# Design review: a minibinder against a Bacteroidota MBL fold metallo-hydrolase

Target, an MBL fold metallo-hydrolase from Bacteroidota, or possibly one domain of it: MIQRIFHPVGQGAFYSERHENHNIVYDCGTHYFNRGKKGIKNTISQSFSKDEIIDILFISHFDYDHVSLIEHLKKSVKKIRLVVMPLLCDDEKILLCNIFKALGEKALVTLVENPEEFFGAKTHIIRVKPSSGKK

Starting design, an 87-residue minibinder: MSIEEELIRIKKEVEKGGDVDSALEKLEQFLDEFDDEERRTIQRLLDDAVNNNYTDSQKKRFIRIIVSAMRSYLEENEIEKLLKKLQ

Here is the predicted structure of the unmutated complex.
Amino acid sequence: MIQRIFHPVGQGAFYSERHENHNIVYDCGTHYFNRGKKGIKNTISQSFSKDEIIDILFISHFDYDHVSLIEHLKKSVKKIRLVVMPLLCDDEKILLCNIFKALGEKALVTLVENPEEFFGAKTHIIRVKPSSGKK
Amino acid sequence: MSIEEELIRIKKEVEKGGDVDSALEKLEQFLDEFDDEERRTIQRLLDDAVNNNYTDSQKKRFIRIIVSAMRSYLEENEIEKLLKKLQ
Repeated sequence: MIQRIFHPVGQGAFYSERHENHNIVYDCGTHYFNRGKKGIKNTISQSFSKDEIIDILFISHFDYDHVSLIEHLKKSVKKIRLVVMPLLCDDEKILLCNIFKALGEKALVTLVENPEEFFGAKTHIIRVKPSSGKK
Repeated sequence: MSIEEELIRIKKEVEKGGDVDSALEKLEQFLDEFDDEERRTIQRLLDDAVNNNYTDSQKKRFIRIIVSAMRSYLEENEIEKLLKKLQ
């Protein structure tokens, strides 16, 4: 049986699938910065436990409201085995880092510049070209 | 028209190819609606968007996040007011 959950984050994205043997998560973020973000962090901590493993985390894109809670998700579970994310060109990395620096989001700067450091050595990272139809 | 409705309109105009510099100027006019901490964050985003040699496409990214932040702050402030009335 597959359990599919669209988690309530307001404007943002957080979707999970619980299969018999695997947990899959698609994005984890909200557009809220303050009190709304804290409430959604609590929902994440209630939806997952530190004994659970996320087998695959998909990041569809790096807009703030899709990634802003990934650090909390990582801290709420035992392990994330595999992260699949877009391959970012240098110009996009610079832009995202400047935005996240202006927001005071040091962890998101690390996520963009060095996802291996962000997730740690136990997590494998796969980068996927976002525009498959064009070279 | 409410501030939130104006923010949505500014975002839509920019996404349709409207003038990004005009949009940034309009967003700056709303700074007084926010508290000191909120205003400081929005001001950093505005300063970065206008004081660097960004393309219009890159400035659109800044406009999107500034609108999102302003809407988030307004929504959270309204929830705070409601909760205080219930106490």

The site has a helical, mostly hydrophobic patch, formed by target Leu95, Leu96, Asn98, Ile99, Ala102 and Leu103. Nearby are the target's Asp63, Tyr64 and Asp65, and a more polar region comprising Gln11, the loop from His31 to Asn34, and Arg35. All structures and binding effects described here are computed, and none has been measured.

In the starting design, binder helix 3 meets target Ala102, and the following loop reaches Leu95 and Asn98. Binder helix 4 spans the site, from the hydrophobic patch to the His31 loop. Each variant is made from the current lead and compared with it, beginning with the starting design.

## The hydrophobic patch and the binder helices around it

Phe62Tyr, in binder helix 4, is predicted to strengthen binding. Both rings rest against target Leu95 and Ile99, so the hydrophobic contact is preserved. The added hydroxyl has no identified partner; it may suit a partly exposed position, but the contacts do not explain the gain. This variant becomes the current lead, and Tyr62 is carried forward.

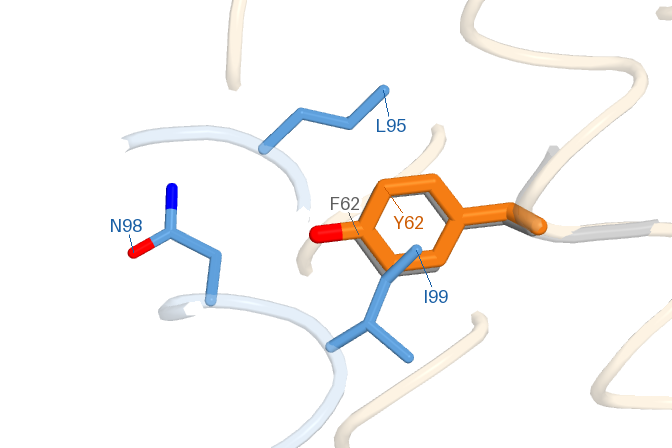
Phe62Tyr with target Leu95, Asn98 and Ile99, with the old side chain in gray, the new one in orange and target residues in blue. Here and below, any dashes link polar atoms that lie close in one sampled model; a bond that most other predictions lack is treated as absent in the text.

With Arg61Ile, one position earlier in helix 4, predicted affinity falls. Arginine forms a salt bridge with target Asp63 while also lying against Leu95. Isoleucine keeps only the Leu95 contact. Binder Arg64 picks up a salt bridge to Asp63 in this variant, but that apparently does not replace the one from position 61.

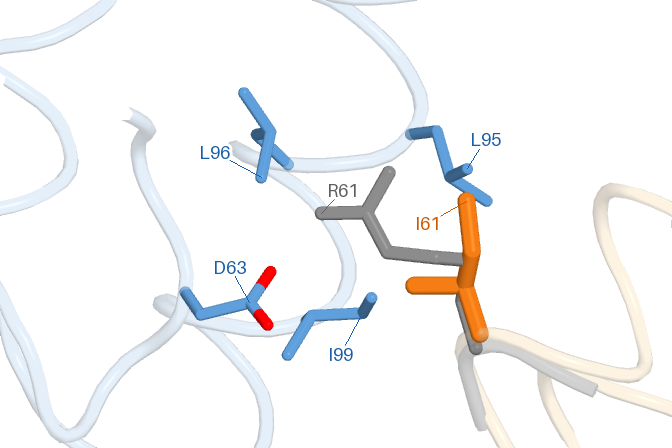
Arg61Ile beside target Asp63, Leu95, Leu96 and Ile99.

Glu37Lys, a charge reversal in binder helix 3, ranks about the same as the current lead. Neither side chain makes a lasting contact with the target, which probably explains why the sign of the charge matters so little. The mutation is not kept.

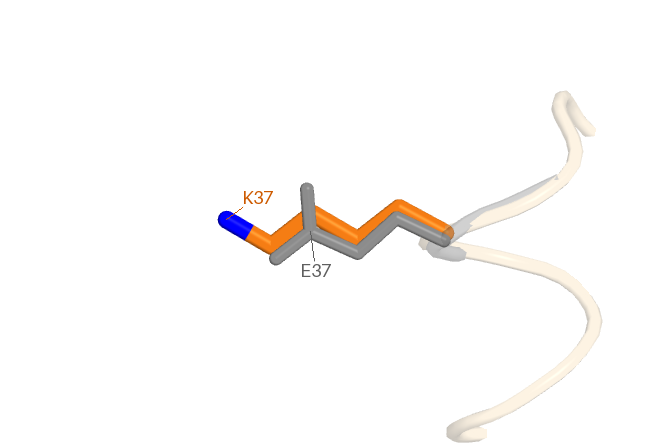
Glu37Lys, with no target residue near enough to be drawn.

The Ile65Leu variant, in helix 4, is predicted to bind more weakly. Isoleucine touches target Tyr64, Ile99 and Leu103, whereas leucine keeps Ile99 and Leu103 but loses Tyr64. The two side chains have the same size and similar hydrophobicity, so the likely difference is shape: branching close to the backbone seems to fit this surface better.

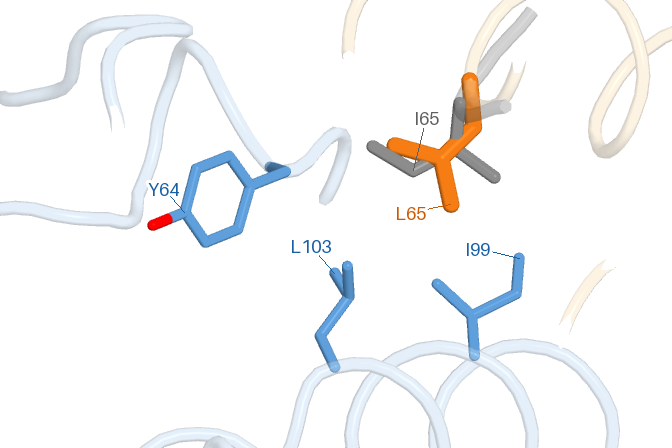
Ile65Leu among target Tyr64, Ile99 and Leu103.

Tyr54Asp, in the binder loop between helices 3 and 4, ranks worse. Tyrosine covers target Leu95 and hydrogen bonds to Asn98, serving both a nonpolar and a polar partner. The short, charged aspartate holds no stable contact with the target, and the lost interactions plausibly account for the result.

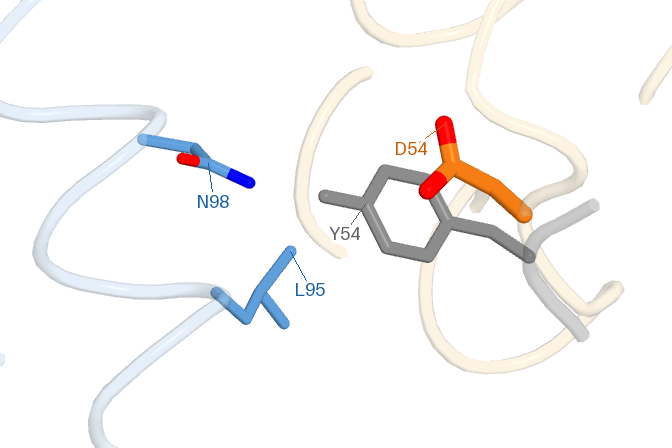
Tyr54Asp with target Leu95 and Asn98.

Predicted affinity falls sharply with Arg44Tyr in helix 3. Arginine lies against target Ala102 and hydrogen bonds to its backbone. Tyrosine still touches Ala102 but makes no such bond, and binder Thr41 loses its contact with target Leu103. This suggests that the rigid ring both removes a polar anchor and disturbs the seating of the helix.

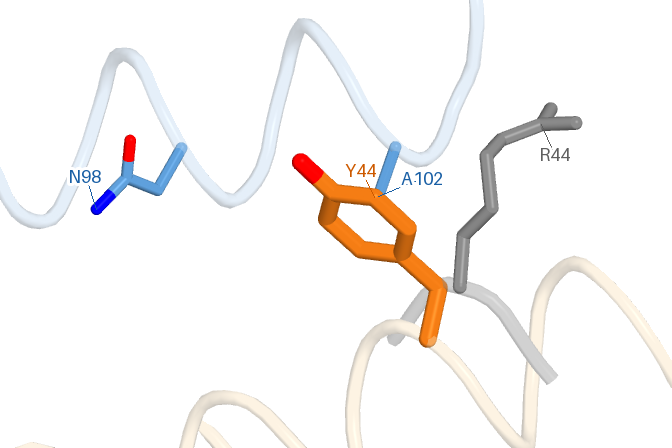
Arg44Tyr near target Asn98 and Ala102.

## The polar region around target Gln11, His31 and Tyr32

Ser68Lys, in binder helix 4, is predicted to weaken binding. Serine hydrogen bonds to target His31, and lysine exchanges that bond for a salt bridge with target Asp65. A new ion pair is not necessarily a net gain: it may fail to repay the cost of stripping water from the charges and immobilizing a long side chain.

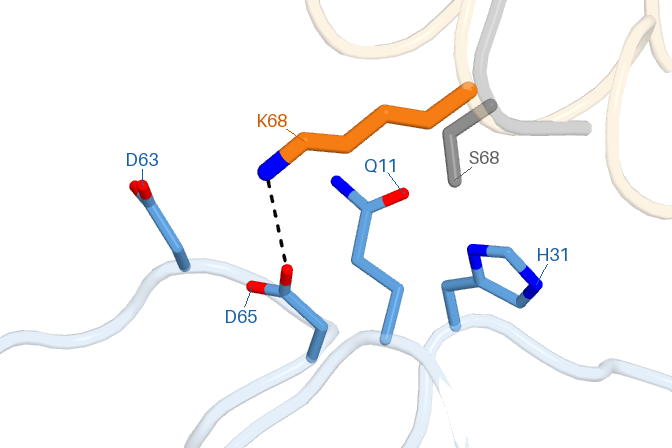
Ser68Lys with target Gln11, His31, Asp63 and Asp65.

Further along helix 4, Glu75Leu ranks worse than the current lead. The glutamate's hydrogen bond to target Tyr32 gives way to a nonpolar contact with the same residue, and binder Ser72 no longer touches target His31. Although Tyr32 offers an aromatic surface, it appears to be better served from this position by a hydrogen bond acceptor.

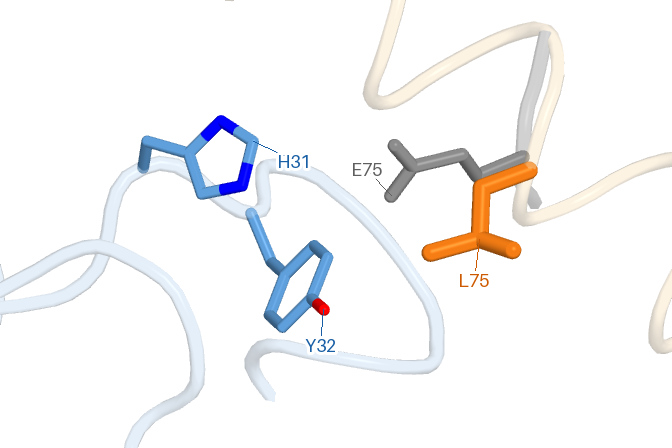
Glu75Leu next to target His31 and Tyr32.

The Ser68Arg variant is predicted to bind more weakly. In place of serine's hydrogen bond to target His31, arginine lies along Gln11 and His31 and forms a salt bridge with Asp65. The broader contact brings no benefit. Taken with the lysine result, this suggests that a long, positively charged side chain is a poor match here, even with an acidic partner in reach.

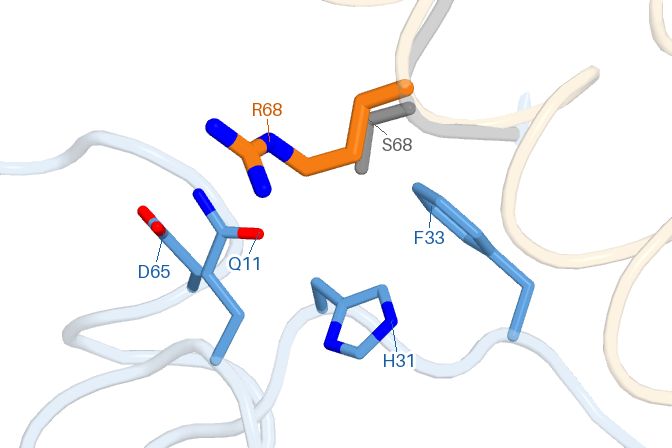
Ser68Arg with target Gln11, His31, Phe33 and Asp65.

Ser68Gln leaves predicted affinity essentially unchanged. Glutamine gives up the hydrogen bond to target His31, but it touches both His31 and Asp65 and hydrogen bonds to the latter. One neutral polar interaction seems to substitute for another. The position can evidently hold more than a serine, so the trouble with lysine and arginine probably lies in their charge or still greater length. The current lead keeps Ser68.

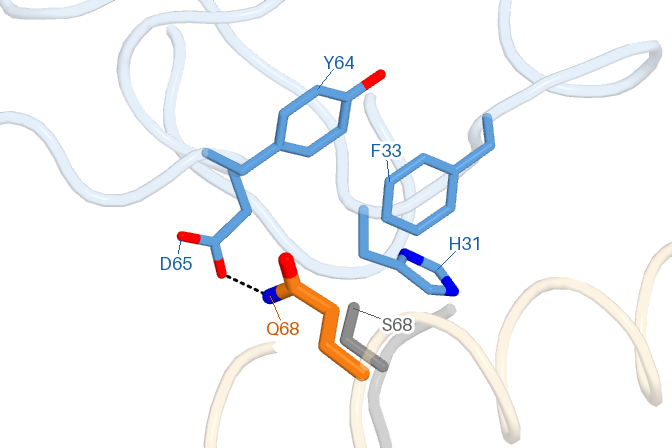
Ser68Gln with target His31, Phe33, Tyr64 and Asp65.

Arg71Ala, also in helix 4, ranks level with the current lead. Arginine only grazes target Gln11, and alanine has similarly marginal contact with His31. Removing most of the side chain seems to cost little because it contributes little in this design. Arg71 stays.

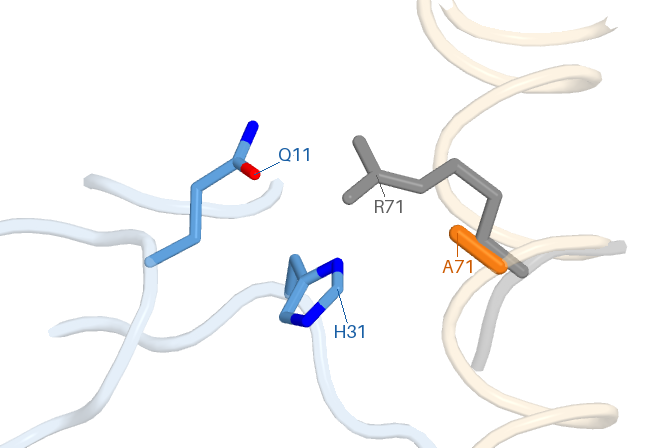
Arg71Ala near target Gln11 and His31.

## The target helix from Leu95 to Leu103

Leu45Glu, in binder helix 3, is predicted to weaken binding greatly. Leucine sits against target Ile99 and Ala102. Glutamate instead contacts Ala102 and Leu103 and makes a hydrogen bond to the Leu103 backbone. That bond is probably poor compensation for losing the Ile99 contact and bringing a carboxylate onto a hydrophobic surface.

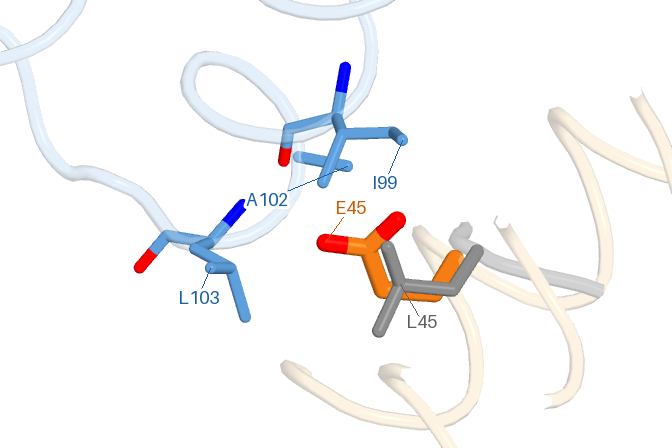
Leu45Glu against target Ile99, Ala102 and Leu103.

Predicted affinity drops with Tyr62Leu in helix 4. Tyrosine spans target Leu95 and Ile99, while the smaller leucine reaches only Ile99. Binder Ile65 also loses its contact with target Leu103, although binder Gln58 gains a hydrogen bond to the backbone of target Asp91. Hydrophobicity alone appears insufficient at position 62 without the reach of a ring.

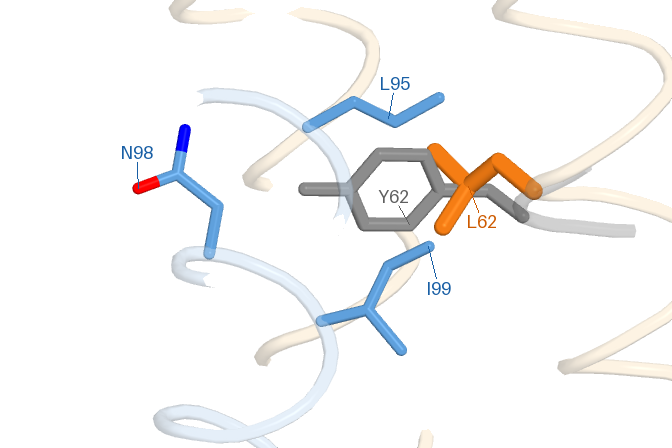
Tyr62Leu with target Leu95, Asn98 and Ile99.

Leu45Phe ranks far worse than the current lead. Leucine fits against target Ile99 and Ala102, but the phenylalanine variant cannot be placed on the target reliably, so its contacts are unknown. The ring may be too bulky for the space. With the glutamate result, this tentatively points to a need for both nonpolar character and moderate size.

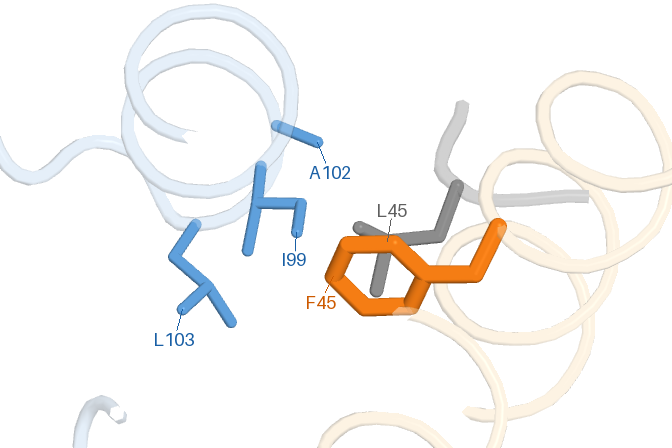
Leu45Phe with target Ile99, Ala102 and Leu103.

The Arg44Ala variant is predicted to bind more weakly. Alanine cannot make arginine's hydrogen bond to the backbone of target Ala102 and hardly reaches that residue at all. The penalty is smaller than with tyrosine, consistent with one cost for losing arginine's interactions and another for accommodating a ring.

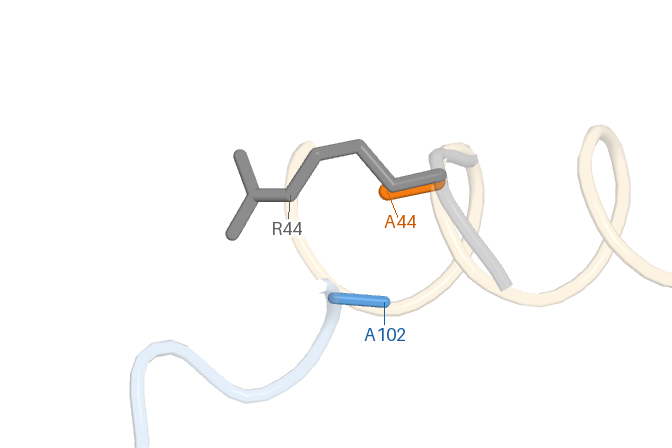
Arg44Ala opposite target Ala102.

Tyr62Trp ranks worse. Tryptophan keeps tyrosine's contacts with target Leu95 and Ile99 and extends to Asn98 and Ala102. Around it, target Leu103 gains a contact with binder Leu45 but loses one with binder Thr41, and binder Arg64 forms a salt bridge with target Asp63. The added contacts do not explain the decline, though the larger ring may shift its neighbors unfavorably. Among the residues tried at position 62, tyrosine seems to offer the best balance of size and polarity.

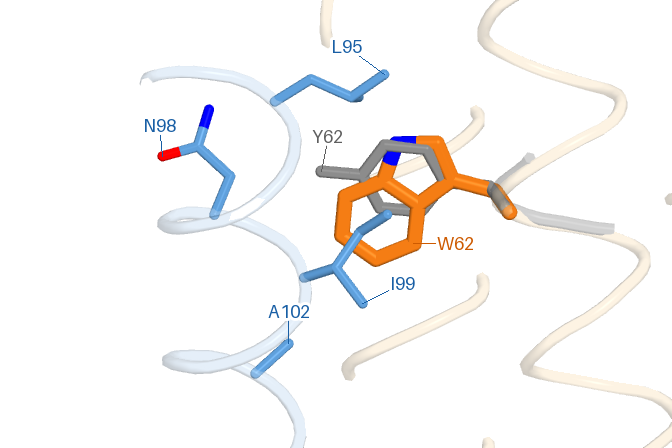
Tyr62Trp with target Leu95, Asn98, Ile99 and Ala102.

## Along binder helix 4, from target Asp63 to Phe33

Arg61Tyr is predicted to weaken binding. Tyrosine replaces the salt bridge to target Asp63 with a hydrogen bond and close contact, keeps Leu95, and adds Leu96 and Ile99. Binder Arg64 gains a salt bridge to Asp63, while binder Ile65 loses target Leu103. As with isoleucine, the result suggests that nonpolar contact cannot make up for the positive charge at position 61.

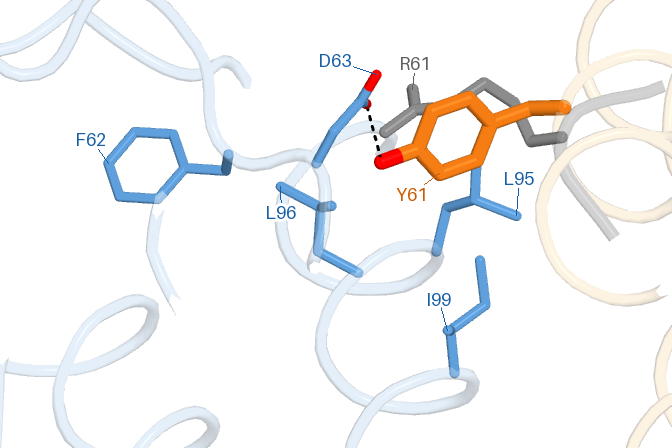
Arg61Tyr with the target's Phe62, Asp63, Leu95, Leu96 and Ile99.

With Ser72Ala, predicted affinity rises. Serine touches target His31 and Phe33 and hydrogen bonds to the Phe33 backbone. Alanine gives up that bond but nestles against His31, Tyr32 and Phe33. Binder Ser68 also gains a hydrogen bond to target Gln11 and a backbone hydrogen bond with His31. A small, helix-favoring methyl group may let helix 4 settle more closely against the aromatic loop. This variant becomes the current lead.

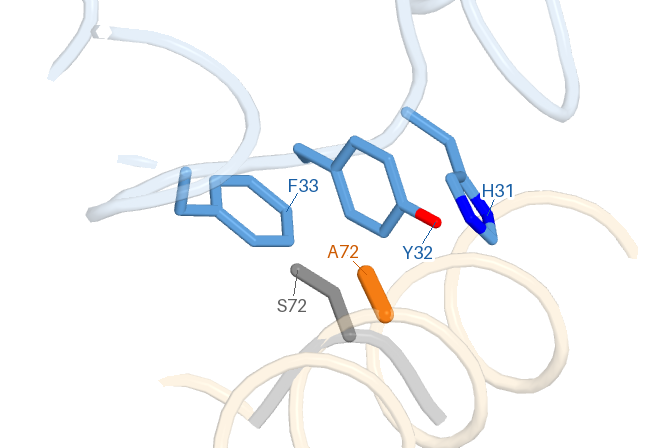
Ser72Ala against target His31, Tyr32 and Phe33.

## The whole interface

The best design overall is Phe62Tyr/Ser72Ala: MSIEEELIRIKKEVEKGGDVDSALEKLEQFLDEFDDEERRTIQRLLDDAVNNNYTDSQKKRYIRIIVSAMRAYLEENEIEKLLKKLQ

It ranks far better than the starting design, and its interface is predicted with confidence. Binder Thr41, Arg44 and Leu45 cover target Ala102 and Leu103, while Tyr54 holds Leu95 and Asn98. Helix 4 runs from target Leu95, past Asp63 and the aromatic loop, to Arg35.

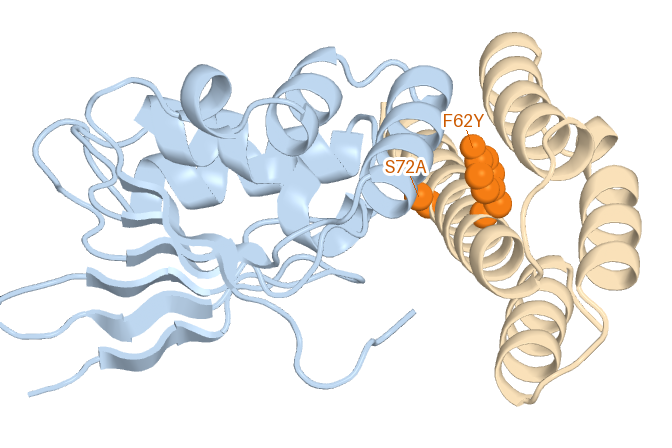
The final complex, with the target in pale blue, the binder in pale orange and the Phe62Tyr/Ser72Ala side chains as orange spheres.

## What this target wants from a binder

On the hydrophobic patch, the predictions favor closely matched shapes: leucine at binder position 45, isoleucine at 65 and tyrosine at both 54 and 62. Position 45 is especially sensitive, with large penalties for glutamate and phenylalanine. Leucine or tryptophan at 62, leucine at 65 and aspartate at 54 are also disfavored.

At the edges of that patch, they favor arginine at binder position 44, bonded to the target Ala102 backbone, and at 61, paired with target Asp63. Neither aliphatic nor aromatic replacements tried there match it, and tyrosine at 44 is particularly costly.

Against the target's His31 loop, they favor a small nonpolar alanine at binder position 72, a hydrogen-bonding glutamate at 75, and a neutral polar residue, serine or glutamine, at 68. Binder positions 37 and 71 tolerate the mutations tried. Other modelled contacts remain untested, including binder Ala69 and Tyr73 with target Phe33, binder Glu76 with the target backbone from Phe33 to Gly36, and binder Glu80 with target Arg35.

Overall, the predictions favor keeping these polar anchors and refining the fit with small changes. They disfavor reaching for target Asp65 with a positive charge at position 68, or adding aromatic bulk at 61 or 62 simply because it touches more of the target.